The target was acyl carrier protein from Betaproteobacteria.

Target sequence: MTTKIQSPASTSNTSIIAAPIVSKPNSVEQVSERIKFLLTKYLQEERHDFTEPIEDDMSFDYIGLDSLARVNLLVGLEKECGVSLDPTAAYDFVTVRALSEFVWSVVSGTPMDIKKVLEI

Starting minibinder: SKEELEILLEIIDKLLKLADELIKSASPEEKIIIKIRFKRKVEDSIENLGIEEGKKFFKELKSIDIDKDNIIEVANILINYRYKVKKELKKEQ

Structure prediction before any mutation:
Amino acid sequence: MTTKIQSPASTSNTSIIAAPIVSKPNSVEQVSERIKFLLTKYLQEERHDFTEPIEDDMSFDYIGLDSLARVNLLVGLEKECGVSLDPTAAYDFVTVRALSEFVWSVVSGTPMDIKKVLEI
Amino acid sequence: SKEELEILLEIIDKLLKLADELIKSASPEEKIIIKIRFKRKVEDSIENLGIEEGKKFFKELKSIDIDKDNIIEVANILINYRYKVKKELKKEQ
């Protein structure tokens, strides 16, 4: 007499939830990280010659972003941040930090800190 | 040299502070004073700066009559140049 049924372990229970969720950033630093993510992806796909790490004060002219790349950056930021953005904003906010402050002002509903945008 | 690049950064930061003041200014009298200080600082920098690339930059900047309609563009020109100077200073260190 014996019957021992062995159930295979379900995998797991992981506590991991698989569904992706667009979430609004909680800080200007999270906006900066999303800008850097989008820029890194663009550089890996389109500008293999640019290998420097992306820094907050780095200018989009230094990176060499053309008009299409700047528009695509803003389109990607709308998706990543869940907000509506002027697609030409990377012409008014020309560094990672300046664009981060602009996008954070839209997300948070608070005025931009112009001194941070100018880094003065 | 390192010292000359640091002076150049200080000049750019002062010009950006004047741009911020122009953006915030409420009266025509304030705007006139800020524009005069900006122009004077650019002219002083051309005459006194030891770095030829910096002099050339400020000669080109001098040709722009700043006002409320172009001050963001002028600030972006300054911000882009400041990044170049910062990169050059990092090489000196």

All structures and binding effects here were computed rather than measured, and they may be mistaken.

The first round made the substitution Lys84Arg in the binder's fourth helix, where the lysine had no steady contact with the target. Computed binding went up, and the variant became the incumbent, the design on which further substitutions were made. The arginine only grazed the target's Asp61. Its broad, positively charged tip may have suited that acidic neighbourhood, though so faint a contact was thin evidence.

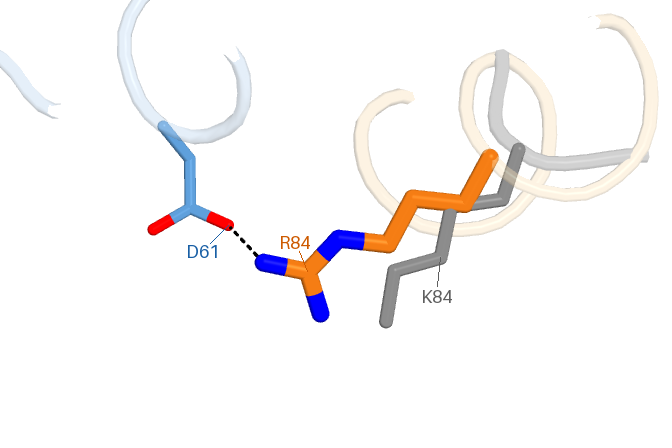
Lys84Arg is shown with the target's Asp61, the old side chain in gray, the new one in orange and the target residue in blue. In every panel, a dashed line is a polar contact in that particular model; the text follows the consensus of the predictions, so the two can differ.

Round two tried Ile72Lys in the same helix, replacing an isoleucine that brushed the target's Asp92. Computed binding went down sharply. The lysine found no lasting partner, despite the acid nearby. Perhaps the isoleucine had supported the binder's own packing, but the contacts did not settle this.

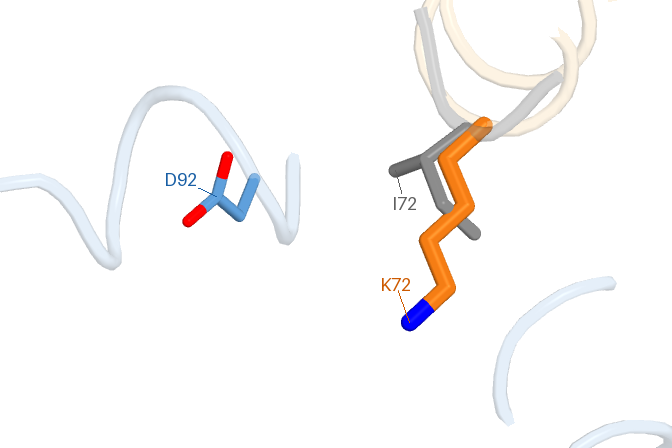
Ile72Lys is shown with the target's Asp92.

Next came Arg82Val, also in helix four. The arginine had hydrogen-bonded to the backbone of the target's Leu118 and Glu119 and formed a salt bridge with Glu119. Computed binding fell steeply, and the variant could not be placed reliably on the target. A short, nonpolar valine could offer neither the reach nor the hydrogen-bond donor that this site probably needed.

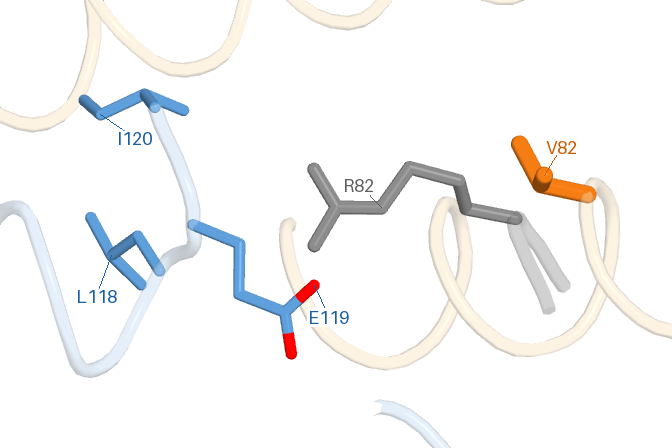
Arg82Val, laid onto the earlier design's pose, appears with the target's Leu118, Glu119 and Ile120.

Round four moved one position along, to Tyr83Met. The tyrosine had rested against the target's Asp57, Met58 and Tyr62 and hydrogen-bonded to its Glu55. Computed binding went down. Methionine still met Met58 and Tyr62 but lost Asp57 and Glu55. Elsewhere, the binder's Arg82 gained packing against the target's Glu119, while the binder's Asn80 lost its packing against the target's Asp61. The site seemed to prefer a broad ring with a polar tip to a flexible, greasy chain.

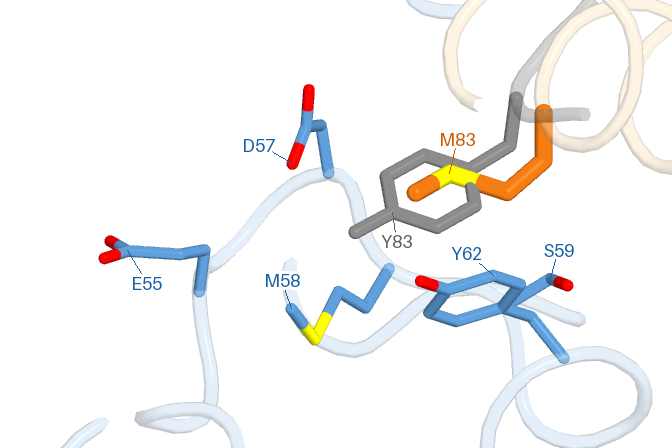
Tyr83Met is shown among the target's Glu55, Asp57, Met58, Ser59 and Tyr62.

In round five, Asp13Lys reversed a charge in the binder's first helix, where the aspartate lightly touched the target's Ile120. Computed binding rose, and Lys13 joined Arg84 in the incumbent. The lysine touched Ile120 just as lightly, so direct contact did not explain the gain. A more positive binder may simply have complemented this acidic surface better.

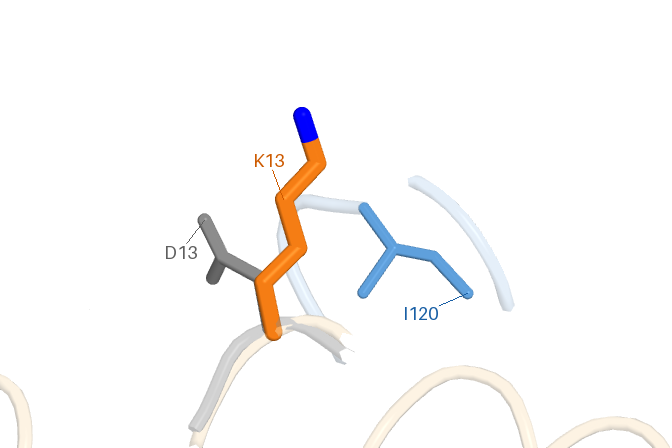
Asp13Lys appears with the target's Ile120.

Round six tested Ile79Leu in helix four, at a residue nestled against the target's Val94 and Leu118. The result was a large drop in computed binding. Leucine kept Leu118 but exchanged Val94 for Glu119, and the binder's Arg82 lost its hydrogen bond to the target's Leu118 backbone. Since these side chains are the same size and branch at different points, shape was the likely cause.

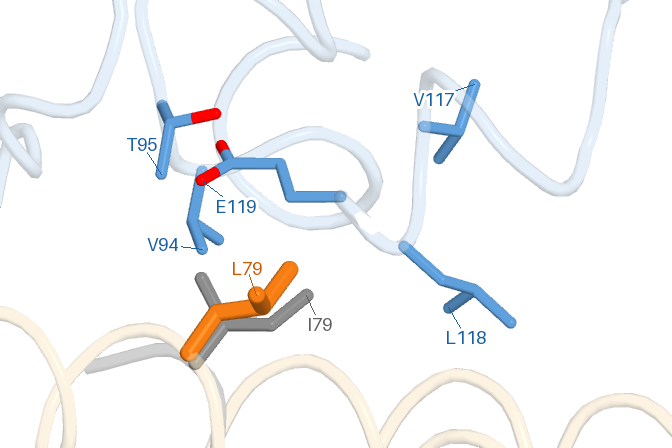
Ile79Leu is shown with the target's Val94, Thr95, Val117, Leu118 and Glu119.

The seventh round brought Asp20Leu to helix one. The aspartate had formed a salt bridge with the target's Lys115 and lain against its Leu118 and Ile120. Computed binding held about level, and the incumbent stayed. Leucine packed against all of those residues and the target's Ile114, but the salt bridge vanished, as did the hydrogen bond from the binder's Tyr83 to the target's Glu55. Added packing may have balanced the lost polar interactions.

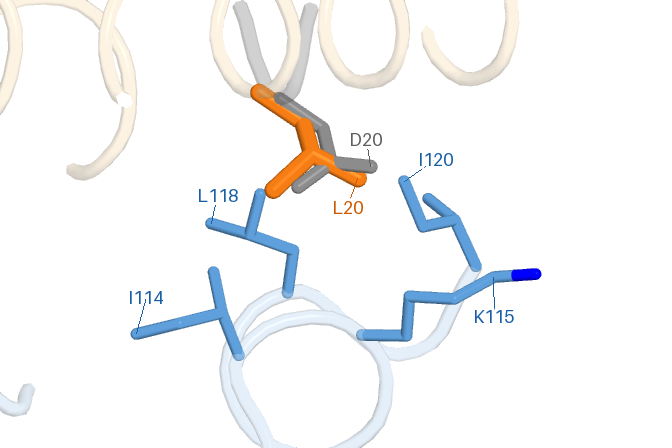
Asp20Leu is shown with the target's Ile114, Lys115, Leu118 and Ile120.

Round eight combined Lys2Leu in helix one, Lys31Arg in helix two and Asn80Asp in helix four. Only the asparagine had a steady partner, hydrogen-bonding to the target's Ser59. Computed binding went down a long way. Aspartate kept that bond but put a negative charge near the target's Asp61, and the binder's Ile79 lost the target's Val94. The other new residues stayed out of contact. Repulsion may have contributed, but no substitution could be singled out.

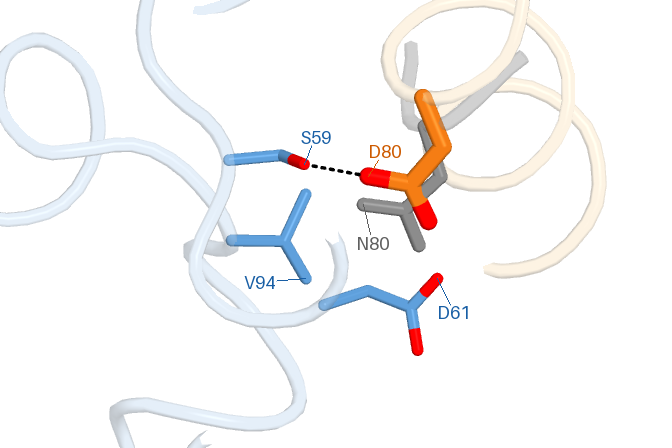
Asn80Asp appears with the target's Ser59, Asp61 and Val94.

Round nine put Asn80Asp together with Lys17Ser and Glu21Asp in helix one. In the incumbent, Asn80 bonded to the target's Ser59, Lys17 leaned on the target's Ile120, and Glu21 had no steady target contact. Computed binding declined. Asp80 again held Ser59 close to the target's like-charged Asp61, and Asp21 found no partner. Serine scarcely reached Ile120, although the binder's Lys13 now packed there. Any of the substitutions could have carried the cost.

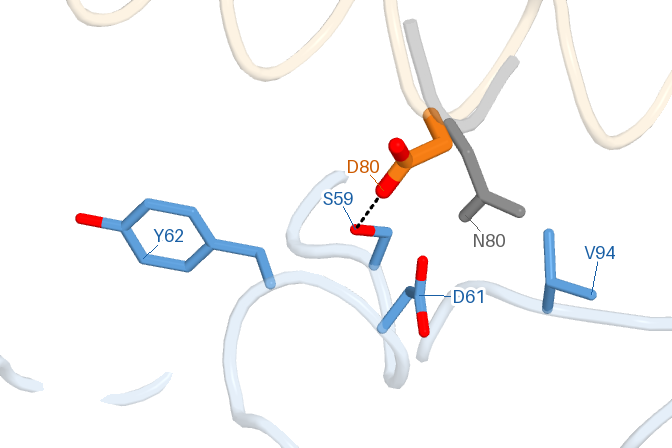
Asn80Asp is shown with the target's Ser59, Asp61, Tyr62 and Val94.

In round ten, Glu21Asp came with Ile79Val and Arg82Lys. The glutamate lay outside the interface, the isoleucine sat against the target's Val94 and Leu118, and the arginine held the target's Leu118 and Glu119 through backbone hydrogen bonds and a salt bridge to the latter. Computed binding plunged. No dependable complex emerged, so there were no new contacts to read and no way to divide the loss among the substitutions.

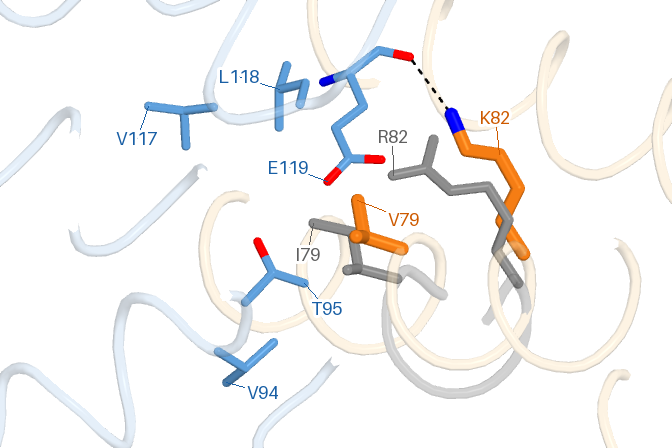
Ile79Val and Arg82Lys are shown with the target's Val94, Thr95, Val117, Leu118 and Glu119.

Round eleven made Lys90Ala in helix four, where the lysine formed a salt bridge with the target's Glu55. Computed binding was essentially unchanged, and the substitution was not kept. Alanine made no steady contact, suggesting that the bridge had been worth little, as is common when water competes for both charges.

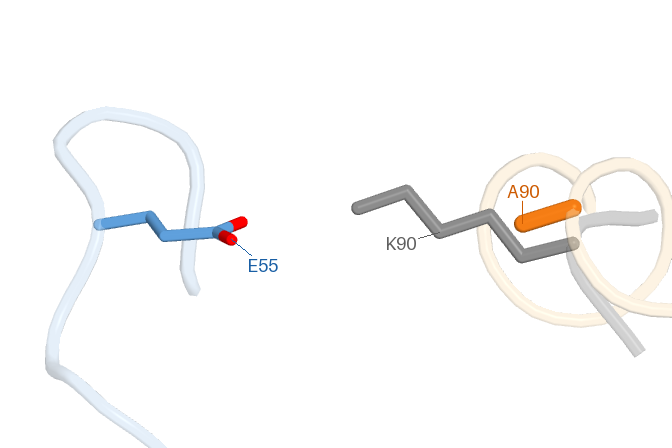
Lys90Ala appears with the target's Glu55.

Round twelve combined Asn80Asp, Arg82Lys and Lys90Arg, all in helix four. On the target, the asparagine had engaged Ser59, the arginine Leu118 and Glu119, and the lysine Glu55. Computed binding went up, and all three substitutions entered the incumbent.

The binder's Asp80 now packed against Ser59 as well as bonding to it, despite the target's Asp61 nearby. Lys82 kept only the hydrogen bond to the Glu119 backbone, and Arg90 preserved the bridge to Glu55. New packing also linked the binder's Ile79, Arg84 and Lys86 to the target's Glu119, Tyr62 and Asp57, respectively. The helix may have settled more snugly as a whole, and the credit belonged to the combination.

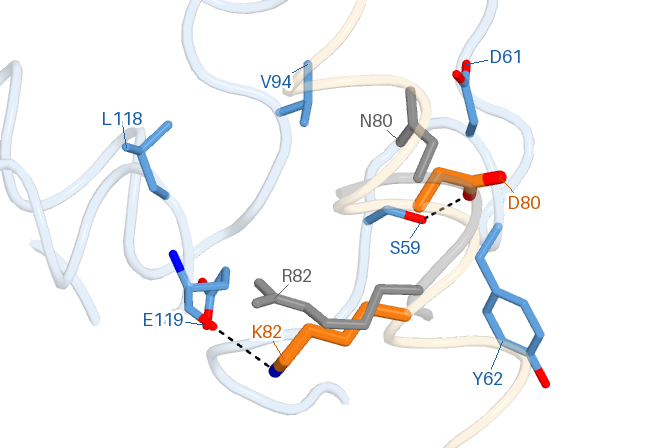
Asn80Asp and Arg82Lys are shown with the target's Ser59, Asp61, Tyr62, Val94, Leu118 and Glu119.

Round thirteen tested Glu21Asp alone, at a helix-one position without a steady target partner. Computed binding fell markedly. Aspartate made no contact either, but the binder's Lys86 lost its packing against the target's Asp57. Aspartate favors helices less than glutamate does, so the effect may have passed through the binder's fold, and it could also have contributed in rounds nine and ten.

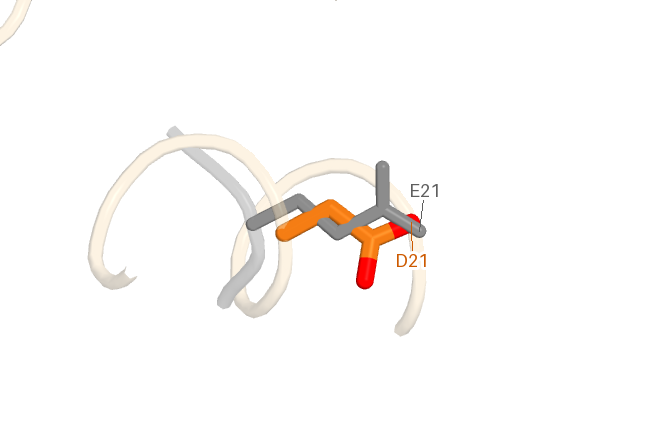
Glu21Asp is shown with no target residue near enough to draw.

In round fourteen, Glu4Asp changed a residue near the start of helix one that also had no lasting target contact. Down went computed binding, by a wide margin. The aspartate remained clear of the target, leaving the contacts with no explanation to offer. A less stable helix was again a possibility.

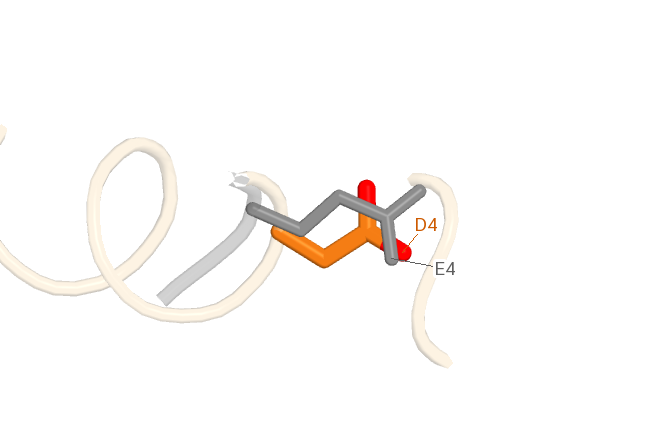
Glu4Asp appears without any target residue in drawing range.

Round fifteen took Lys17Ser by itself, replacing the lysine that lay against the target's Ile120. Computed binding dropped steeply. Serine only skimmed that residue. Lysine carries a long hydrocarbon stem beneath its charge, and that stem had probably provided nonpolar cover that a small, polar serine could not.

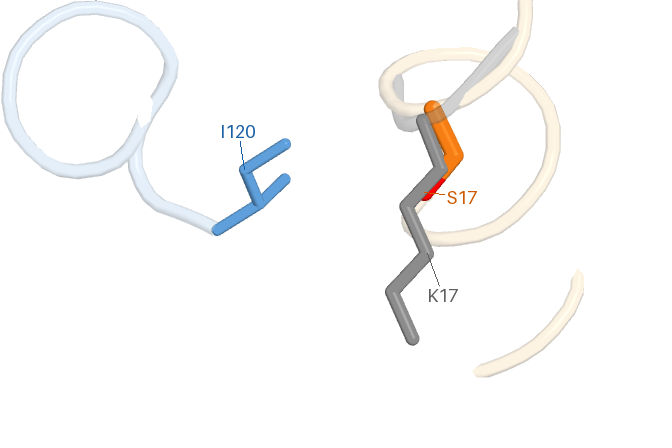
Lys17Ser is shown with the target's Ile120.

Round sixteen joined Lys17Ser to Phe58Ile in helix three and Asp65Lys in a loop. Of the original residues, only the lysine steadily touched the target, at Ile120. Computed binding went far down, and the binder's placement became uncertain. The serine alone had already been costly, so the effects of its companions remained unknown.

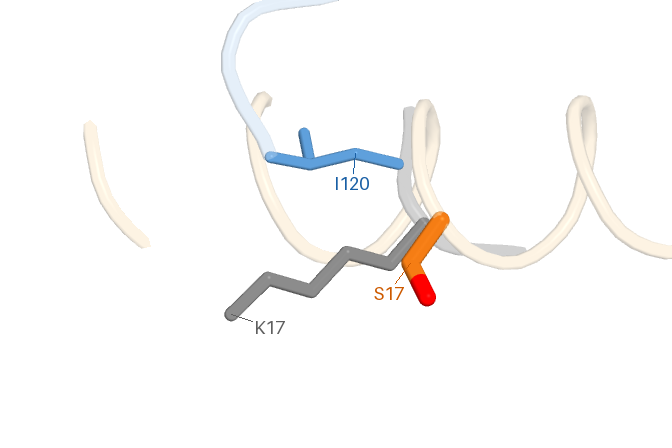
Lys17Ser appears alongside the target's Ile120.

The seventeenth round isolated Ile79Val in helix four, where the isoleucine by then fitted against the target's Val94, Leu118 and Glu119. There was a large fall in computed binding. Valine, one carbon smaller, retained only Leu118. Both leucine and valine had lost Val94, suggesting that spanning this patch took isoleucine's length and branching together.

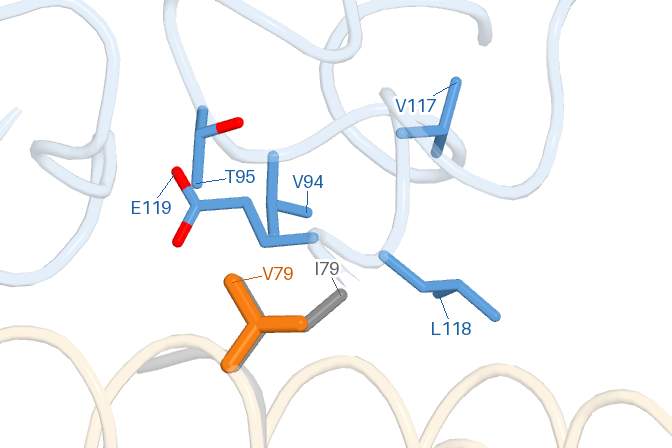
Ile79Val is shown with the target's Val94, Thr95, Val117, Leu118 and Glu119.

Round eighteen grouped Lys17Ser with Ile72Lys and Glu88Ala in helix four. The lysine had covered the target's Ile120, the isoleucine had grazed its Asp92, and the glutamate had no steady target partner. Computed binding went down. Ser17 hardly met Ile120, neither Lys72 nor Ala88 engaged the target, and the binder's Lys86 lost its packing against the target's Asp57. The contacts did not explain why the loss was milder than with Lys17Ser alone.

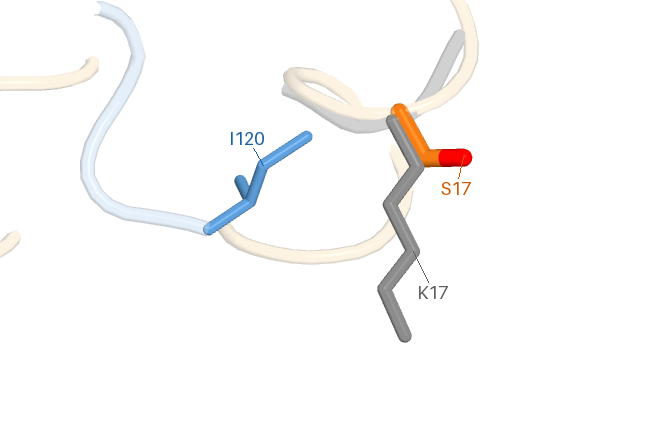
Lys17Ser is drawn with the target's Ile120.

Round nineteen made Lys24Ala in helix one, where the incumbent's lysine had no steady target contact. Computed binding sank sharply. Alanine made no contact either, but the binder's Asn76 lost its hydrogen bond to the target's Asp92 backbone, and the binder's Lys86 stopped packing against the target's Asp57. The substitution may have indirectly shifted how helix four sat.

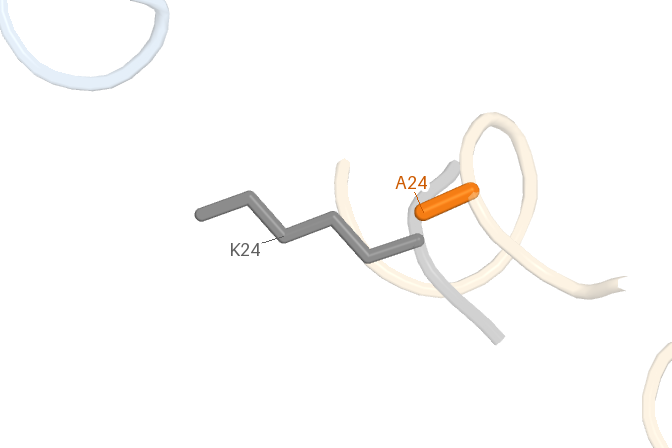
Lys24Ala is shown with no target residue close enough to include.

The best design was therefore the incumbent from round twelve, carrying Asp13Lys, Asn80Asp, Arg82Lys, Lys84Arg and Lys90Arg. Its computed binding stood far above that of the starting design, and its interface was predicted with confidence.

Final sequence: SKEELEILLEIIKKLLKLADELIKSASPEEKIIIKIRFKRKVEDSIENLGIEEGKKFFKELKSIDIDKDNIIEVANILIDYKYRVKKELRKEQ

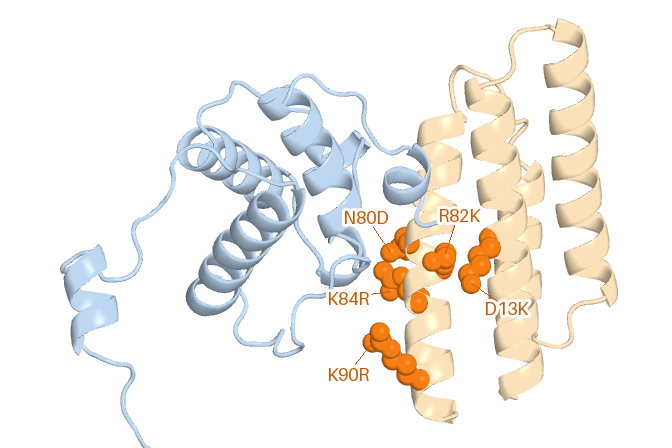
The whole final complex shows the target in pale blue, the binder in pale orange and the side chains that differ from the start as orange spheres.

Against this target, the predictions favored an interface carried mainly by the binder's fourth helix. They preferred isoleucine at 79 to span the target's Val94 and Leu118, and tyrosine at 83 to combine packing with a hydrogen bond. Position 82 suited a long, positive side chain able to bond to the target's Glu119 backbone, and position 80 a small hydrogen-bonding partner for the target's Ser59, although lysine and aspartate there came out ahead only together with Arg90. The binder's Asn76, never varied, bonded to the target's backbone at Tyr91 and Asp92. Positive residues at 84, 86, 87 and 90 lined an acidic surface, with arginine preferred at 84 and the bridge at 90 apparently dispensable.

In helix one, the binder's Leu16, Lys17 and Asp20 covered the target's Ile120. The predictions favored a long side chain at 17 and lysine over aspartate at 13, while accepting leucine at 20. They disfavored reshaping Ile79, putting valine at 82 or methionine at 83, and placing lysine at 72. Even outside the contacts, they argued against aspartate at 4 or 21 and alanine at 24.